The target is a rhodanese domain-containing protein from Cytophagales, and the sequence shown may be just one domain of it.

Target sequence: MSVDATTFDQELKKNRHKGRIILDVRTSREVARGKIPGATVIDYYKRGFKQKLAQLDKNRPIFIYCAAGVRSLWAMRKMKKMGFRYVFNLKYGFEDWRKKNYPFTKPKQ

The binder is a nanobody, numbered sequentially along its chain rather than by an antibody scheme.

Starting sequence: QVQLVESGGGLVQPGGRLRLSCAASGFTFSRAFMQWYRQSPGTERELVAAILPSSDRTDYGDSVKGRFTISRDNAKTTVYLEMNSLKPEDTATYYCSAANLDGEYWGRGTQVTVSS

In silico complex, binder last:
Amino acid sequence: MSVDATTFDQELKKNRHKGRIILDVRTSREVARGKIPGATVIDYYKRGFKQKLAQLDKNRPIFIYCAAGVRSLWAMRKMKKMGFRYVFNLKYGFEDWRKKNYPFTKPKQ
Amino acid sequence: QVQLVESGGGLVQPGGRLRLSCAASGFTFSRAFMQWYRQSPGTERELVAAILPSSDRTDYGDSVKGRFTISRDNAKTTVYLEMNSLKPEDTATYYCSAANLDGEYWGRGTQVTVSS
């Protein structure tokens, strides 16, 4: 299910205590400029991407995003085919998340 | 039934530019997720660029960001890759890919060679 930043934020809050996974599928260079707090990073382009997804609990709510919502849309389709029950995609990505002033964290410089 | 035919590849000098085209048929193009991939001998295939059905939403590999532009023309059922500031490292076979709810389809590729 692809949703805008407002809905994504609302669903994150609803699922705070349901074992949600916030999944950032961007590159390390992109993540260095900030990520959604609490996000786990699995780089879409790196070897073993599908294997790493397969290790995640398919019953936990997944909140997936990338920079512009394109990689993460495709990744969400793969996850649904793999049996993930609840997947939310940030439709316009981290770029829109930041434009709308939602919280993010930077790794140490 | 489904066809993806790439064209526009060739030999170009470093710093040059090329425009690749991928003519598509046999599916509802306006609803398809279109992508360009590339592969050099001895390497893994890598994503170069992707564009959502809405045509306004694009993504690029880090190595080509700022130099390459993906676009689509739904009336002509064609996706393009505008390649600027080409480098020897861009030498590869470039493949067009389409994805919809039913599957993924691949073109046969077009060769791009960047040589001084």

The site on the target combines helical residues (R29, R33, V70, R71, L73, W74, R77, K78, K81) with loop residues (Y44, Y45, K46, R47, A68, G69, K91, Y92). Every structure and binding verdict here comes from computation, not from experiment. Each step mutates the best design so far, called the template, and is compared with it. The first template is the starting nanobody, which the model cannot place on the target with confidence.

What does A50N, in the binder's CDR2, do? Predicted affinity is lower. A small methyl group becomes a polar amide, but neither version has a reliable pose, so contacts cannot explain the drop. The template keeps A50.

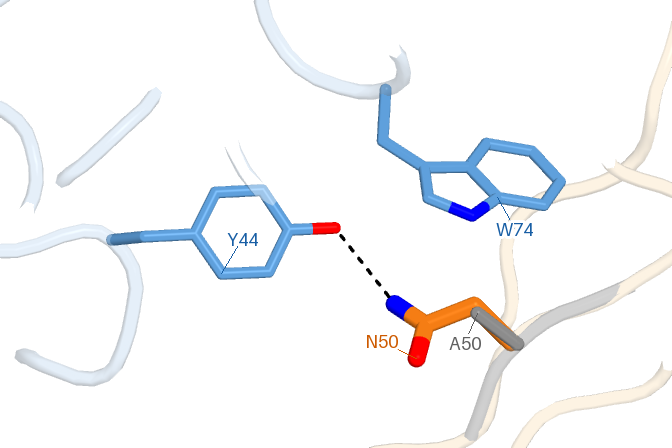
A50N near target Y44 and W74, with the old binder laid onto the new pose; in the close-ups, old side chains are gray, new ones orange and target residues blue. In every panel, a dashed line is a polar contact in that particular model; the text goes by what most predictions agree on, which may be fewer bonds.

How does F33V in CDR1 fare? The calculation disfavors it. An aromatic ring gives way to a short, branched side chain with less surface to bury, though the placement is too uncertain, before or after, to name a lost contact. F33 stays.

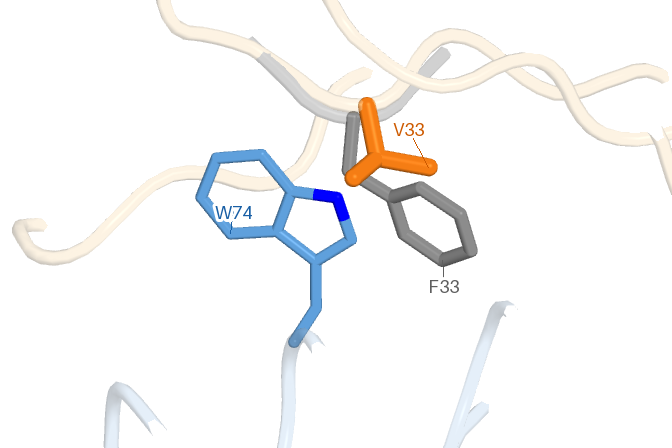
F33V near target W74, with the old binder laid onto the new pose.

What about R57A in CDR2? By the model, this design is less likely to bind. The mutation removes a long, positive side chain that can donate hydrogen bonds. With no dependable pose to show why that matters, the template retains R57.

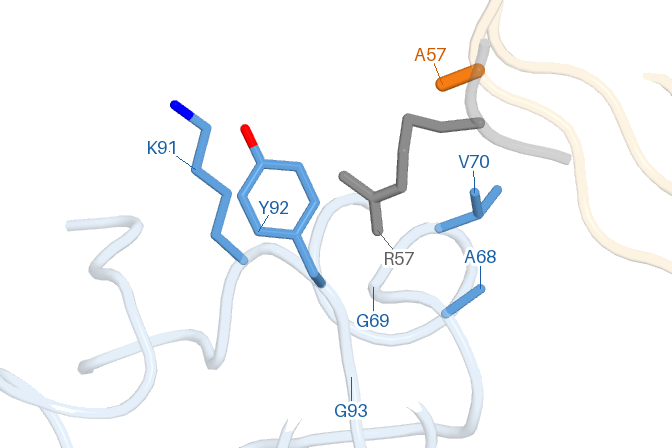
R57A with target A68, G69, V70, K91 and Y92.

What happens with E104D in CDR3? Predicted affinity is far higher. The side chain keeps its negative charge and shortens by one carbon, and a confident pose appears in which D104 forms a salt bridge with target K78. The shorter acid may hold its charge in a better spot, although there is no trustworthy earlier pose for comparison. This design becomes the template.

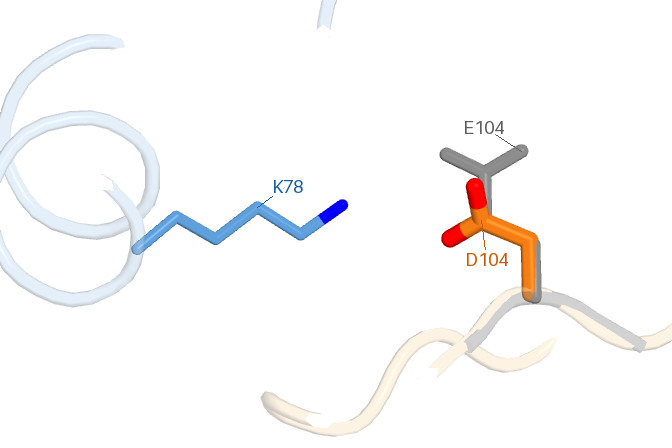
E104D and target K78, with the old binder laid onto the new pose.

How does the new template respond to F33L? The calculation strongly disfavors the change. Binder F33 packs against target Y44, V70 and W74, whereas with leucine the model no longer settles on a pose. Leucine is also hydrophobic, so the flat ring probably supplies a fit between these aromatic neighbors that oiliness alone cannot. The mutation is dropped.

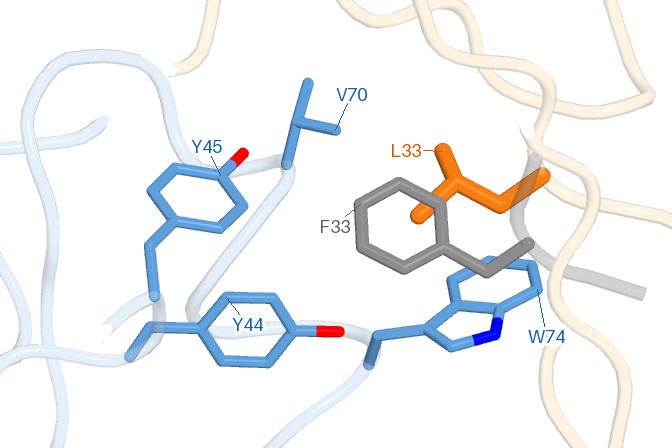
F33L with target Y44, Y45, V70 and W74.

What comes of R31L+Q35V, both in CDR1? The pair is far less likely to bind, by the model. In the template, R31 only grazes target W74, and Q35 lightly brushes target Y44 and Y45. With both polar residues made hydrophobic, the pose becomes unreliable. Such faint contacts do not account for the loss, and neither mutation can be singled out. Neither is kept.

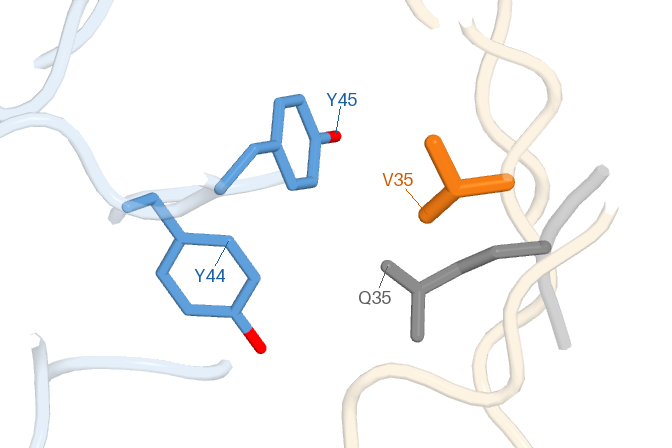
Q35V with target Y44 and Y45.

Where does L52I in CDR2 lead? To much lower predicted affinity. Binder L52 rests against target V70, while the isoleucine variant cannot be placed confidently. The two residues have the same atoms, but isoleucine branches next to the backbone, which suggests that shape matters here. L52 remains.

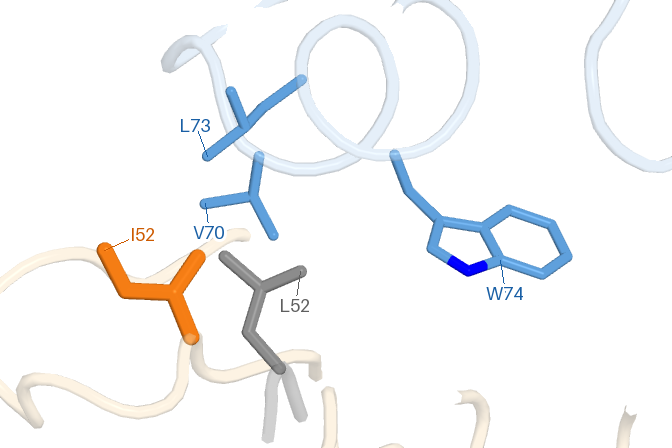
L52I with target V70, L73 and W74.

What is the effect of P53L+D59L in CDR2? The calculation disfavors it, and the binder adopts a different pose. P53 packs on target W74, but L53 finds no lasting partner. D59 hydrogen-bonds to target Y45, packs on V70 and forms a salt bridge with R71; L59 instead lies against target Y44, Y45 and W74. The new packing apparently fails to repay what is lost, though the cost cannot be divided between the mutations. The template is unchanged.

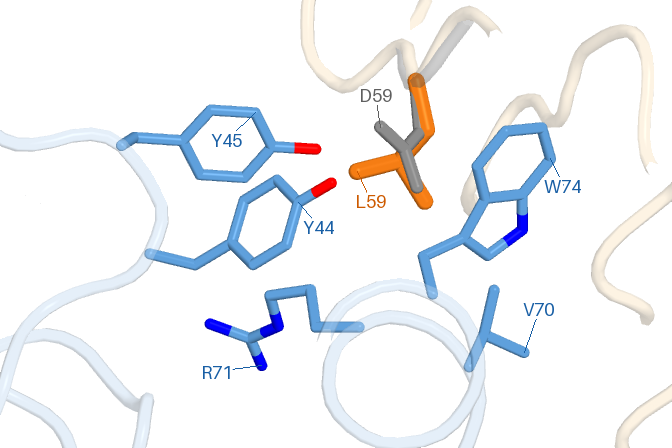
D59L with target Y44, Y45, V70, R71 and W74, the old binder laid onto the new pose.

What if F33L+A50Y moves an aromatic ring from CDR1 to CDR2? Predicted affinity is far lower. F33's packing on target Y44, V70 and W74 and A50's light touch on target Y45 give way to an uncertain pose. F33L alone already does comparable damage, so this step shows only that Y50 does not rescue it. Both are discarded.

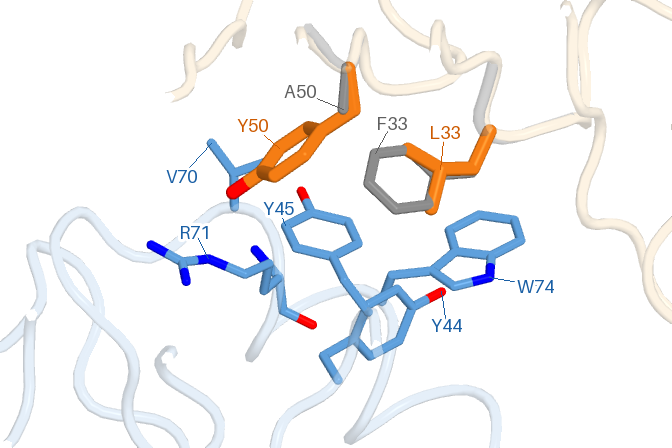
F33L+A50Y with target Y44, Y45, V70, R71 and W74, the variant laid onto the earlier design's pose.

How about F33R+T58N, in CDR1 and CDR2? The model rates this design much less likely to bind and gives it no firm placement. T58 makes only glancing contact with target V70, while F33 sits on the hydrophobic patch. A positive charge on that patch, near target R71, is a plausible cause, but it is not tested alone. The template stands.

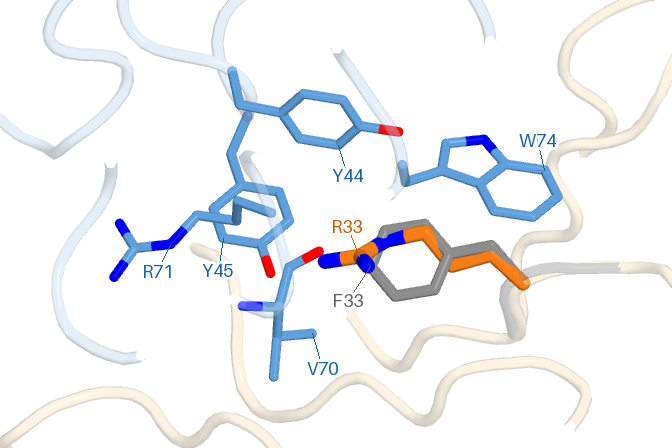
F33R with target Y44, Y45, V70, R71 and W74, the variant laid onto the earlier design's pose.

What does the larger ring of F33W bring? It is heavily disfavored by the calculation. Phenylalanine's packing on target Y44, V70 and W74 is replaced by no reliable pose. Since smaller aliphatic residues and a bigger aromatic one all fare worse, the position seems to need phenylalanine's particular size and shape. F33 is retained.

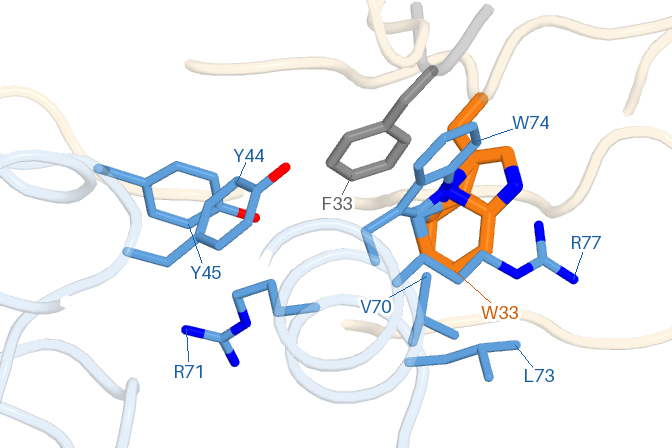
F33W with target Y44, Y45, V70, W74 and nearby residues.

What follows from S54G+N100D, in CDR2 and CDR3? Predicted affinity is higher. Position 54 has no persistent target contact either way, and position 100 just skims target W74 and K78 both before and after, so the contacts do not explain the gain. An extra acid may suit this basic surface, or glycine may ease the loop's geometry, but neither is tested separately. Both enter the template.

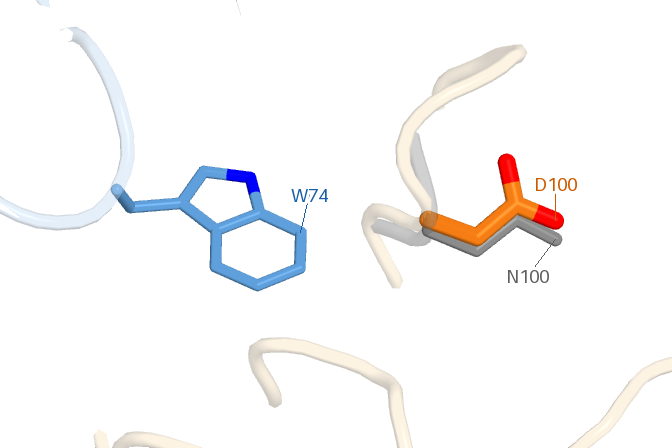
N100D beside target W74.

How does T58F+D59S in CDR2 turn out? Binding is far less likely, by the model, and the pose loses its certainty. T58 hardly meets target V70, but D59 engages target Y45, V70 and R71, and neutral serine cannot form its salt bridge. Both variants lacking D59 fare worse, which hints that the acid matters, though each carries a second mutation. The pair is set aside.

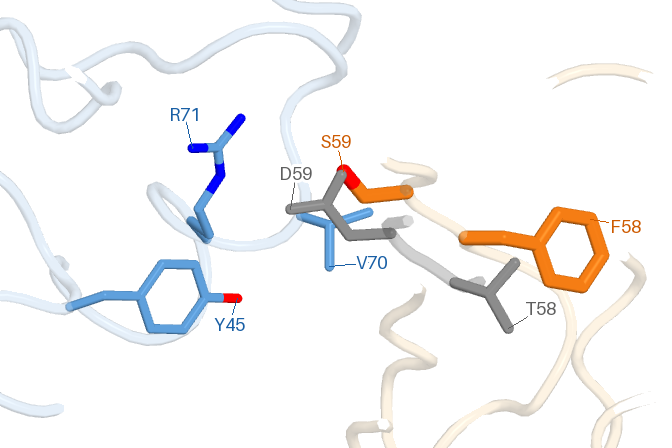
T58F+D59S with target Y45, V70 and R71.

What does A99D do in CDR3? The calculation favors it. Alanine simply packs on target W74. Aspartate keeps that packing and adds a hydrogen bond to W74 and a salt bridge with target K78. A short acid appears well matched to a spot where an indole NH and a lysine lie close together. D99 joins the template.

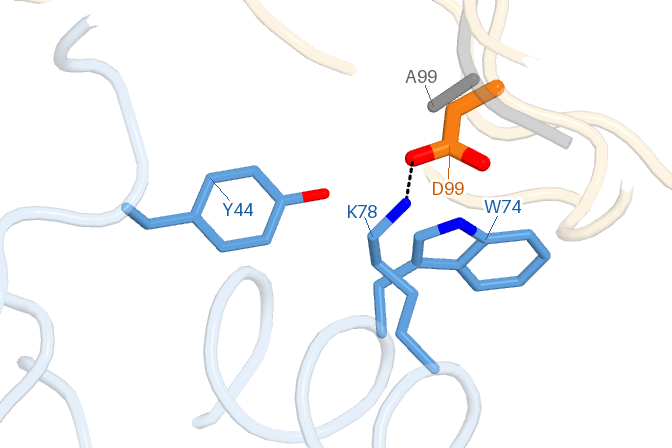
A99D with target Y44, W74 and K78.

What results from L52V in CDR2? Predicted affinity falls steeply. In this template L52 packs on both target V70 and W74, whereas valine barely reaches V70 and loses W74. Valine, like isoleucine, branches beside the backbone, so leucine's more distant fork probably fills this space best. L52 is kept.

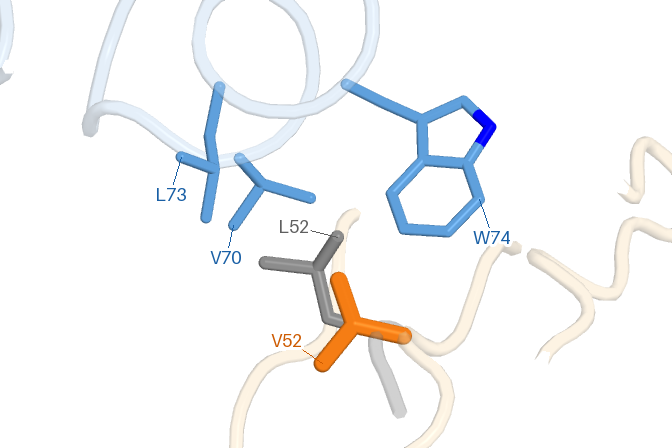
L52V with target V70, L73 and W74.

How does D99I in CDR3 compare? The calculation strongly disfavors it. Isoleucine can form neither D99's hydrogen bond to target W74 nor its salt bridge with K78, and no confident pose survives. With alanine also behind aspartate, hydrophobic packing alone seems a poorer match here. D99 stays.

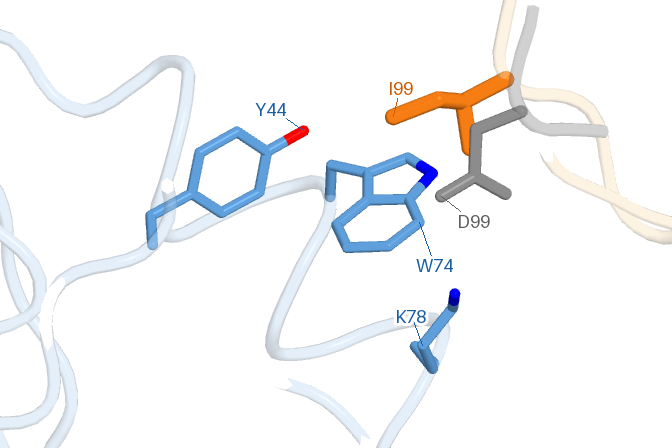
D99I with target Y44, W74 and K78.

The best design overall carries S54G+A99D+N100D+E104D. Its predicted affinity is far higher than that of the start, and its modelled interface is confident.

Final sequence: QVQLVESGGGLVQPGGRLRLSCAASGFTFSRAFMQWYRQSPGTERELVAAILPGSDRTDYGDSVKGRFTISRDNAKTTVYLEMNSLKPEDTATYYCSADDLDGDYWGRGTQVTVSS

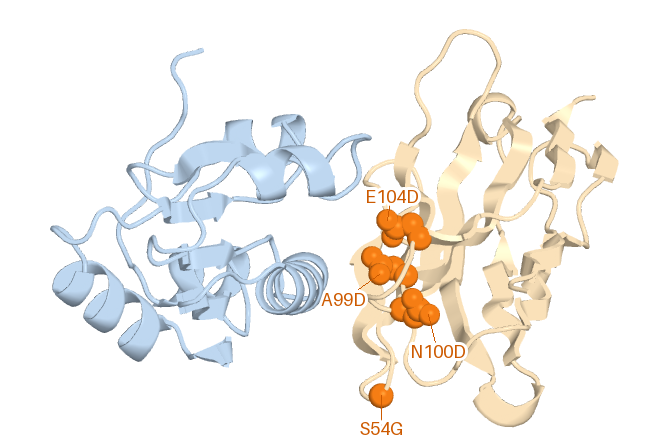
The final complex, with the target pale blue, the binder pale orange and side chains that differ from the start as orange spheres.

So what does this target want from a binder? The predictions favor closely fitted hydrophobic side chains on its Y44, Y45, V70 and W74 patch. Binder F33 and L52 are sensitive even to conservative mutations. Further packing comes from binder P53 on W74, from L101 on W74, R77 and K78, and from framework Y37 and L47 on target Y45.

Around that patch, the predictions favor acids facing the target's basic residues. Binder D99 pairs with K78 while hydrogen-bonding to W74, and D59 pairs with R71 while hydrogen-bonding to Y45. Aspartate is strongly preferred to glutamate at binder position 104, although its salt bridge is not among the final design's contacts. Binder D102 and E44 also pair with target K81 and K46, respectively, but neither is tested by mutation. Positive charge is not uniformly unwelcome: binder R57 hydrogen-bonds to the backbone of target A68, while binder R45 sits close to the like charge of target R47, a possible but untested liability.

The calculations argue against resizing or charging binder position 33, placing a side chain that branches beside the backbone at 52, and giving up the acid at 99 or, less certainly, at 59.